# Designing a nanobody against a PIN domain-containing protein from Cyanobacteriota

Target sequence: MKVVLDTNIFISGWLWDGRPDQILKLGEIGEINVCASEELLTELAITLSQKKFKLKLQSWGFEVHNLMDGIRNSVEIYSIPKRYFPELRDPNDGIILATAIASQADYIITGDRDLLTLENYENIPILTAIDFLNIYFPGI

Starting nanobody, numbered sequentially along the chain: QVQLQESGGGLVQPGGSLRLSCAASGDISGYNSLGWYRQSPGKQRELVATIFSNGGAYHVYSVKGRFTISRENAKNAWYLQMNSLKPEDTGVYYCHASPFFGVGSWGQGTQVTVSS

Co-folded model of the target and the binder:
Amino acid sequence: MKVVLDTNIFISGWLWDGRPDQILKLGEIGEINVCASEELLTELAITLSQKKFKLKLQSWGFEVHNLMDGIRNSVEIYSIPKRYFPELRDPNDGIILATAIASQADYIITGDRDLLTLENYENIPILTAIDFLNIYFPGI
Amino acid sequence: QVQLQESGGGLVQPGGSLRLSCAASGDISGYNSLGWYRQSPGKQRELVATIFSNGGAYHVYSVKGRFTISRENAKNAWYLQMNSLKPEDTGVYYCHASPFFGVGSWGQGTQVTVSS
């Protein structure tokens, strides 16, 4: 099962307790295949370099590049074209949709209300982390 | 990162039981996942079970219903109760603790041998 996670799912699963960390662990153990793109990973690295997150990493003895190396070793990376999305109001959401199409993902997992309102894109369902886990991994 | 030490391995007959323990050198209450892996001869290390900070557990299909992972945060420890053991469960069992995705610490391993 291929999934694309928006960057806030990585950040939440990484930094805080909750359902996003369970999704990332399922990806690490291979029960789901987490798909990304270089553009998505670049956005994630920029966000993690903010002082708040950087200081939290350093309190555990790690730098941002250590975390990004771990993520790269745990995801499948796809090349995306930038011109896929005439339907989007906000081109910043286009990276997630482009990654999902390029990877032929089965699901997009996000907390973004604008993406969730679409319900699906080109037959790729868009779900919250909670809804995905309740459907496919009940009991976690 | 914490240091981990497994115990409770040994030789057991098919159908028998063992309880593995992992002791951590520091506080694991904030760790998002704690796990058990195993490595059979000539094979790669594979997941057996993991337990999340919310107490939810995941067991791989081959051990589901026979093995139970649990955690005891007050003792910085977690456990694998192994029941109805089979020869194919033979291997070196490793504990693993992960504070976040892609990073973690491994134990030294404890041998489990299931044979008549």

All structures and binding changes here are computed predictions, not experimental observations.

## S33->I/F100->L

Q: Binder S33 (CDR1) rests against target K25, and F100 (CDR3) against target W14, W60 and L67. Is S33->I/F100->L predicted to bind more firmly than the starting design?

A: No, far less firmly, and the starting design remains the current lead. No reliable pose emerges, but leucine may cover that hydrophobic patch less well.

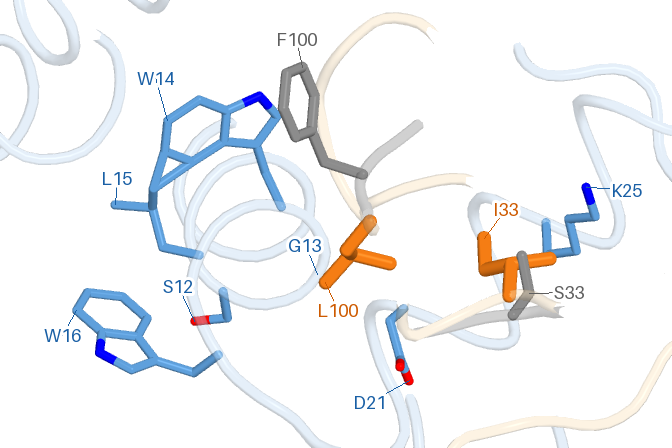
S33->I/F100->L overlaid on the earlier pose near target W14 and K25, with old side chains gray, new ones orange and target residues blue. Throughout, dashed lines are the polar contacts of just the one model drawn; some don't hold up in repeat predictions, and the text doesn't count them.

## N32->D/S33->R/F100->E

Q: Besides changing S33 and F100, this trial replaces binder N32, which touches target D21 and hydrogen-bonds to the G13 backbone. Is predicted binding increased, decreased or unchanged?

A: Greatly decreased. The pose is uncertain, though charge could matter: D32 would face acidic target D21, and R33 basic target K25.

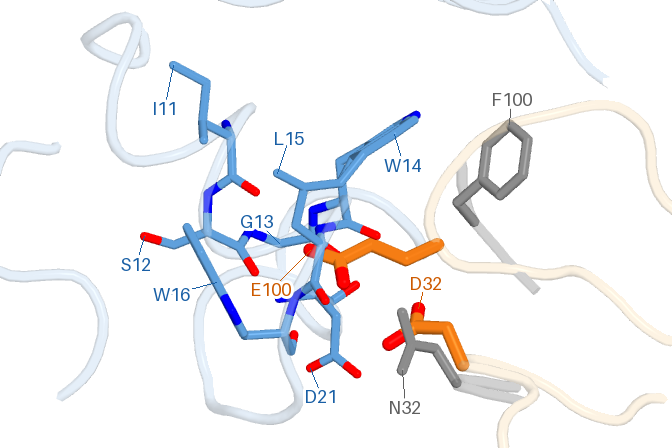
N32->D and F100->E overlaid on the earlier pose near target W14 and D21.

## F52->Y/N54->E

Q: In CDR2, F52 lies against target Q22, K25 and I140, while N54 grazes Q22 and I140. Is F52->Y/N54->E predicted to strengthen or weaken binding?

A: To weaken it sharply. Without a dependable pose, the cause is unclear.

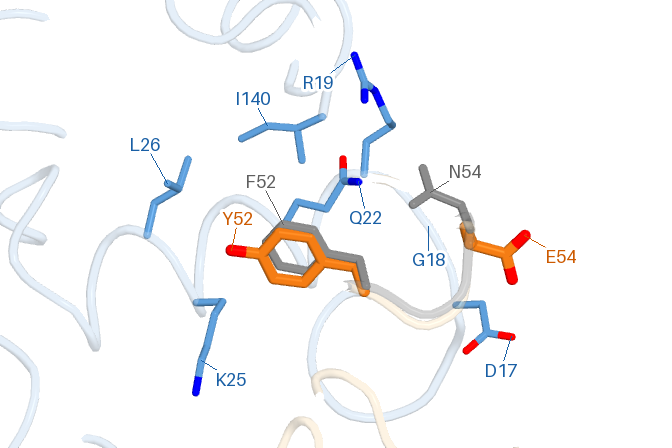
F52->Y/N54->E overlaid on the earlier pose near target Q22, K25 and I140.

## S53->K/A57->L/V103->F

Q: Binder S53 brushes target D17 and D21, A57 skims target G139 and I140, and V103 meets target F62. What would you expect from these replacements?

A: Probably much weaker binding. All are bulkier and might crowd the interface, but no trustworthy pose confirms this.

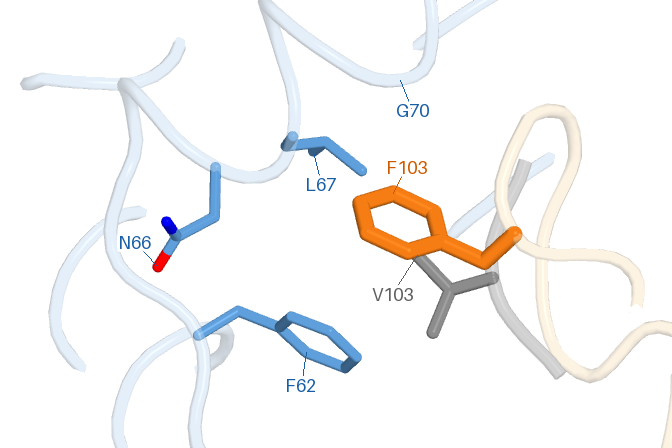
V103->F near target F62 and L67.

## F52->I/A57->V/F100->R

Q: Binder F52 lies along target K25, A57 near target I140, and F100 against target W14 and W60. How would you characterise this trial's outcome?

A: Severely impaired predicted binding, with no settled pose. Losing both aromatic rings may remove too much hydrophobic contact.

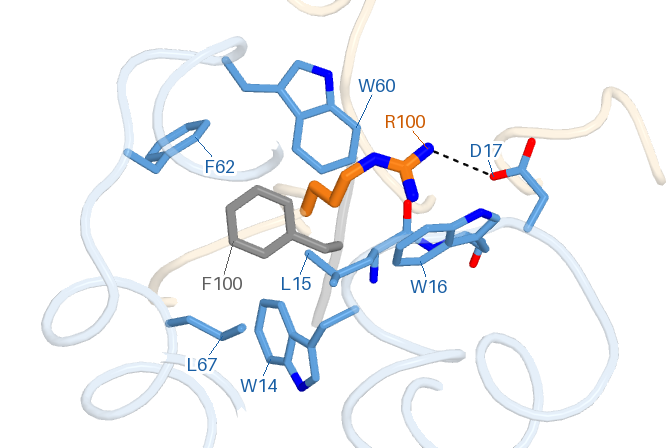
F100->R near target W14, W60 and L67.

## N32->Y/S33->W/G102->T

Q: Binder N32 and S33 meet target D21 and K25 respectively, while G102 skims target E28, G70 and S74. Is this variant a poorer binder than the current lead?

A: Yes, far poorer in prediction, and it cannot be placed reliably. Adjacent large rings may be hard to accommodate.

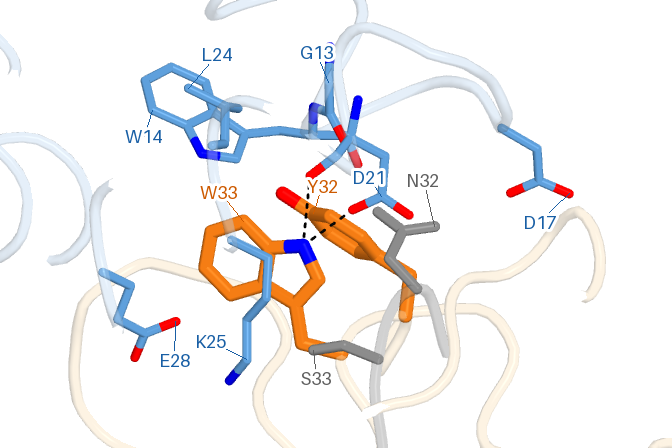
N32->Y and S33->W near target G13, D21 and K25.

## Y58->Q/H96->R

Q: Binder Y58 contacts target I29 and E31, hydrogen-bonding to the latter, and H96 grazes target K25. Does Y58->Q/H96->R hold the target more firmly?

A: No, less firmly by prediction. The pose is unresolved, but glutamine lacks a ring to cover target I29, and arginine could repel target K25.

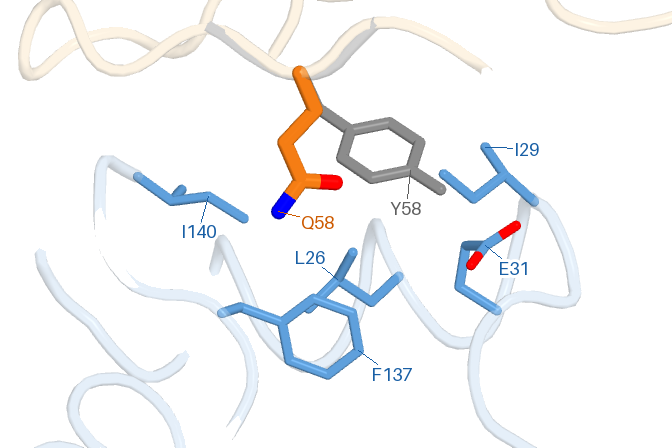
Y58->Q overlaid on the earlier pose near target I29 and E31.

## F52->Y/S53->A/S98->Y

Q: Binder F52 touches target Q22, K25 and I140, S53 brushes target D17 and D21, and S98 grazes target K25. How would you classify the effect?

A: Strongly decreased predicted binding, with no credible pose. Both F52->Y variants fare badly, although neither isolates that change.

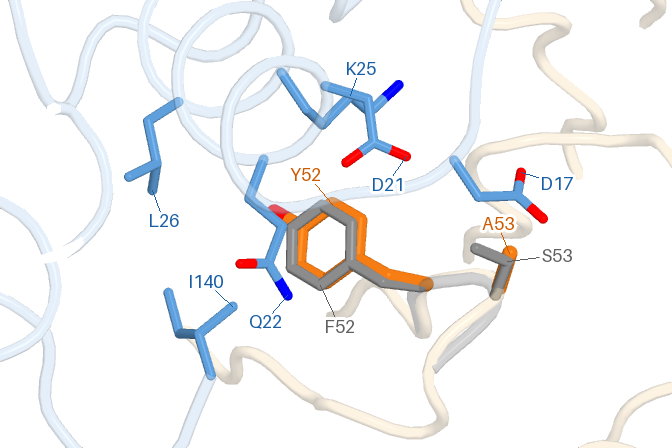
F52->Y and S53->A overlaid on the earlier pose near target D21, Q22 and K25.

## P99->R/F100->P

Q: Binder P99 only brushes target W14, while F100 covers target W14, W60 and L67. Is P99->R/F100->P predicted to strengthen or weaken binding?

A: To strengthen it greatly, making this the current lead. R99 lies against target W14, W60 and F62, hydrogen-bonds to the W14 backbone and forms a salt bridge with D17. P100 meets target L24 and K25, and its backbone hydrogen-bonds to W14.

Binder Y31 takes over target F62 from binder Q1 and V103, while N32 and S33 gain hydrogen bonds to target D21 and K25. Arginine seems to replace phenylalanine's packing while adding polar anchors, and proline may shape the loop for it. Neither earns the credit alone.

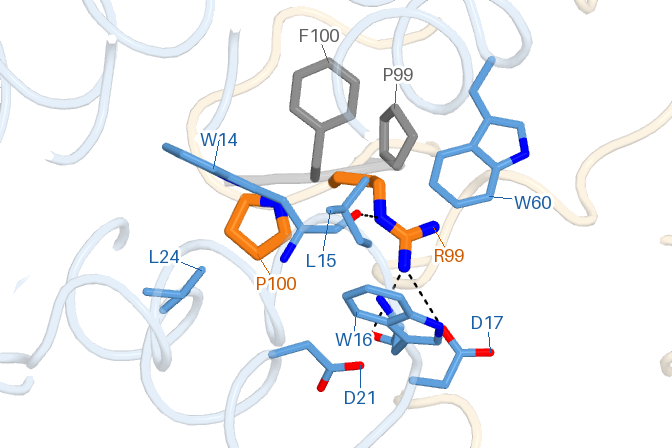
P99->R/F100->P near target W14, D17, L24 and W60.

## Y31->L/P100->R

Q: Binder Y31 touches target F62, and P100 sits by target W14, L24 and K25. What would you expect from Y31->L/P100->R?

A: Probably much weaker binding. L31 makes no lasting contact. R100 reaches target W14, L15, W16 and W60 and pairs with D17, but the pose shifts, breaking binder N32's contacts and framework Y37's hydrogen bond to target K25. The new contacts apparently cannot compensate.

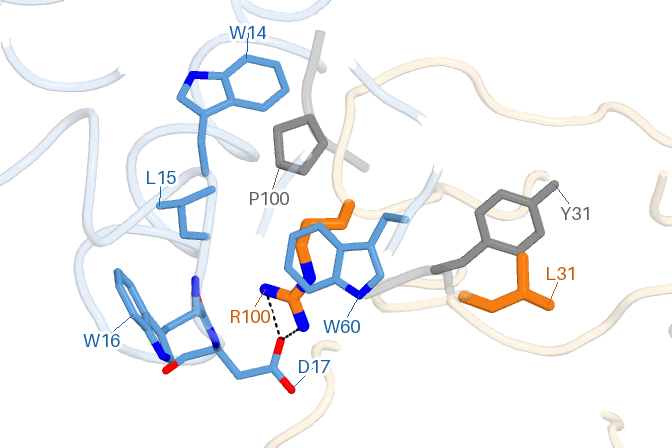
Y31->L/P100->R near target W14, W16 and D17, with the old binder overlaid on the new pose.

## T50->V/F52->H

Q: Binder T50 and F52 both touch target K25, and F52 also meets Q22 and I140. How would you characterise the outcome of T50->V/F52->H?

A: Heavily impaired predicted binding. V50 still touches target K25, but H52 keeps only Q22, and binder N54 loses a hydrogen bond to Q22. The smaller, more polar ring probably cannot span this surface.

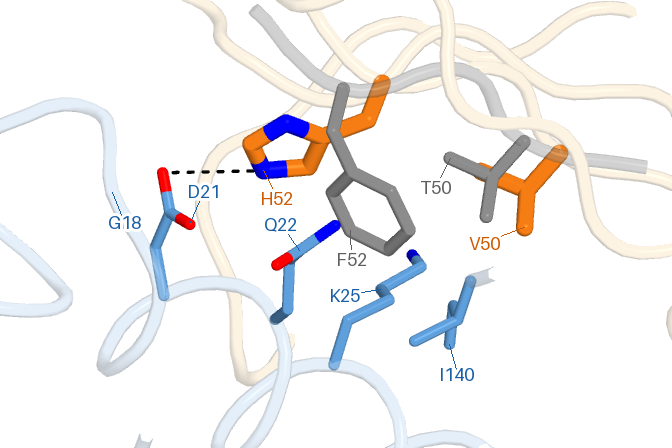
T50->V/F52->H near target Q22, K25 and I140.

## N32->K/F52->G

Q: Binder N32 hydrogen-bonds to target G13 and D21, and F52 spans target Q22, K25 and I140. Is N32->K/F52->G a poorer binder than the current lead?

A: Yes, it is predicted to be far poorer, with no clear pose. Glycine removes the ring entirely, and lysine may be too long for asparagine's hydrogen bonds.

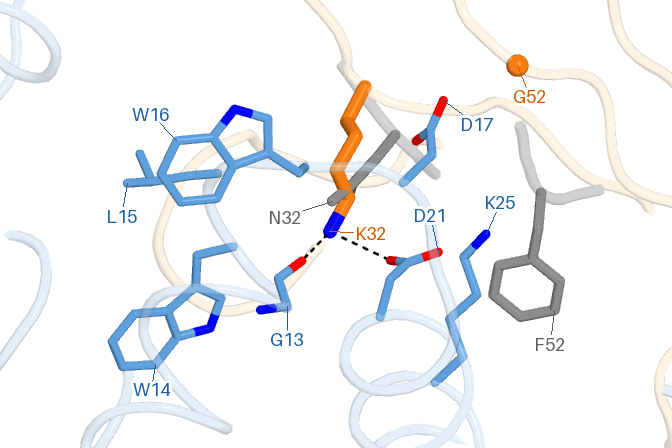
N32->K/F52->G near target G13, D21 and K25.

## Y31->W/S98->E/R99->K

Q: Binder Y31 touches target F62, S98 grazes it, and R99 engages target W14, D17, W60 and F62. Does this variant bind more firmly?

A: No, far less firmly in the model. W31 has no stable contact, and K99 retains only target W60. E98 forms a salt bridge with target K25 but sits near acidic E28, and binder S33 loses its bond to K25. Arginine's flat, hydrogen-bonding tip probably matters beyond its charge.

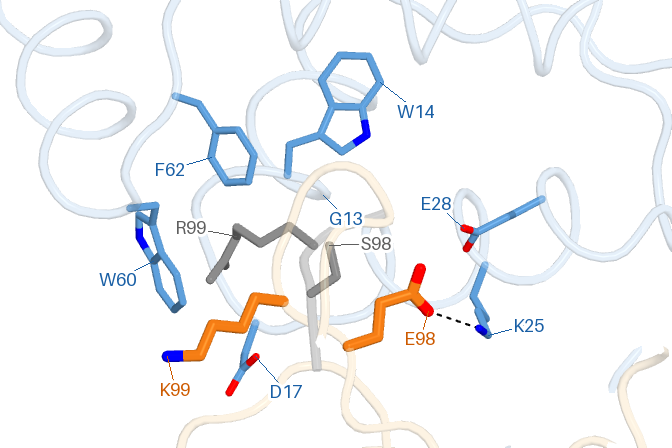
S98->E and R99->K near target W14, D17, K25 and E28.

## N32->M/A57->E

Q: Binder N32 hydrogen-bonds to target G13 and D21, while A57 skims target G139 and I140. Is predicted binding increased, decreased or unchanged?

A: Sharply decreased. M32 touches target D21 without either hydrogen bond, E57 stays peripheral, and binder R99 stops packing against target W14. Losing asparagine's amide is a likely cause.

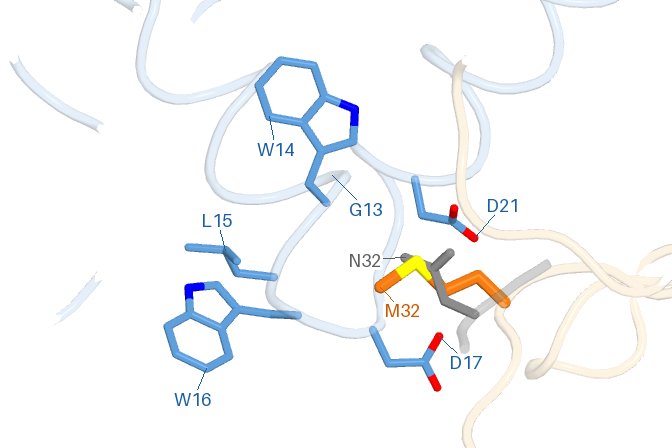
N32->M near target G13 and D21.

## S33->Y/G56->S

Q: Binder S33 hydrogen-bonds to target K25, and G56 grazes target I140. Is S33->Y/G56->S predicted to strengthen or weaken binding?

A: To strengthen it, so both changes join the current lead. Y33 lies against target D21 and K25 and hydrogen-bonds to D21, including its backbone, while S56 remains marginal. Binder N32 switches to target D17, and F52 gains target L26 and I29. Tyrosine plausibly suits this helix by combining a ring with a hydroxyl.

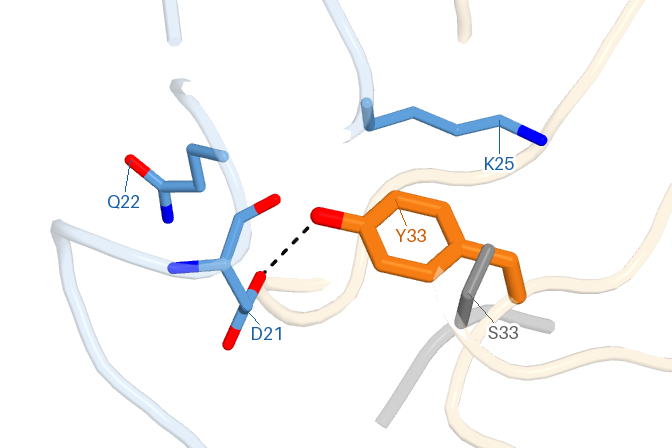
S33->Y near target D21, Q22 and K25.

## G30->K/N54->D/G102->E

Q: Binder G30 brushes target W60, N54 grazes target Q22 and I140, and G102's backbone hydrogen-bonds to target E28. What would you expect here?

A: Probably stronger binding, and this becomes the current lead. D54 hydrogen-bonds to target Q22, E102 replaces binder Y31 against target F62, and K30 makes no consistent contact. Binder N32 regains target D21. The short carboxylate may suit Q22's amide, though no change is tested separately.

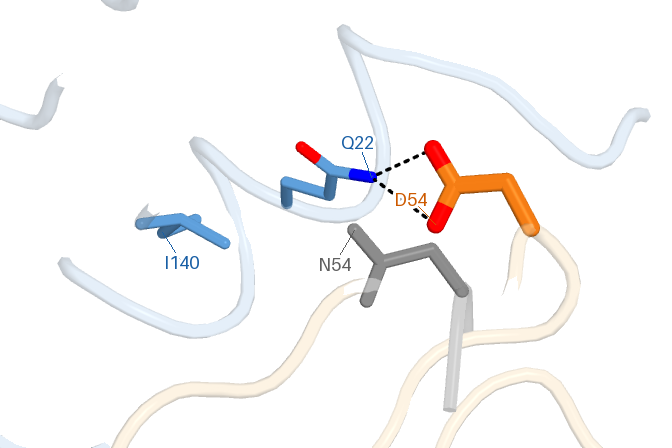
N54->D near target Q22 and I140.

## Y33->Q/F101->Q

Q: Binder Y33 spans target D21 and K25. F101 nestles among target F10, L24, E28, L67, G70, I71 and S74. How would you characterise the outcome of Y33->Q/F101->Q?

A: Greatly impaired predicted binding, so the current lead stands. No reliable pose remains, but polar glutamine seems ill suited to F101's largely hydrophobic pocket.

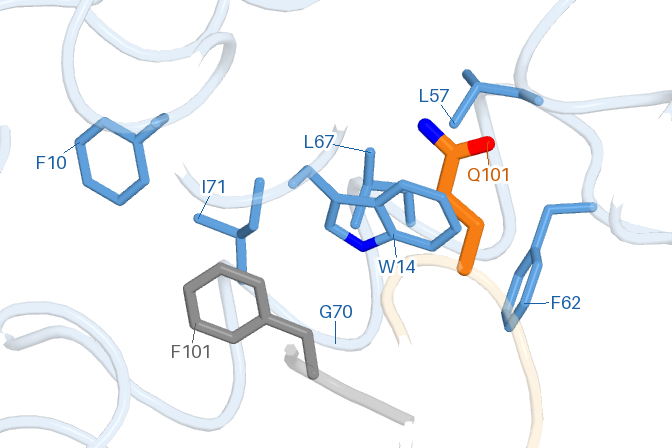
F101->Q overlaid on the earlier pose near target F10, L67 and I71.

## The final design

The best design carries G30->K/S33->Y/N54->D/G56->S/P99->R/F100->P/G102->E. It has a confidently modelled interface and is predicted to bind far better than the start.

Final sequence: QVQLQESGGGLVQPGGSLRLSCAASGDISKYNYLGWYRQSPGKQRELVATIFSDGSAYHVYSVKGRFTISRENAKNAWYLQMNSLKPEDTGVYYCHASRPFEVGSWGQGTQVTVSS

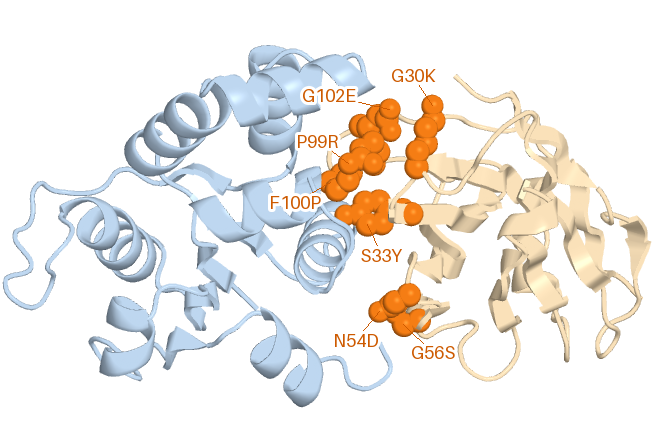
The final complex, with the target pale blue, the binder pale orange and changed side chains as orange spheres.

## What this target wants

In CDR3, the predictions favor arginine at 99 against target W14 and W60, proline at 100 beside target W14 and L24, and phenylalanine at 101 in the pocket lined by target F10, L24, L67 and I71.

Along the target helix bearing D21, Q22 and K25, they favor hydrogen bonding combined with aromatic packing. Binder N32 bonds to target D17 and D21, Y33 and F52 flank target K25, and D54 and S56 bond to target Q22. Binder Y58 covers target I29 and bonds to E31, with framework Y37 and L47 supporting at target K25 and I29.

The predictions discourage replacing binder N32 or F52, substituting lysine for R99, trading the rings at 33, 58 and 101 for glutamine, and adding salt bridges at the expense of existing contacts. Because every trial combines changes, these preferences for individual positions remain inferences.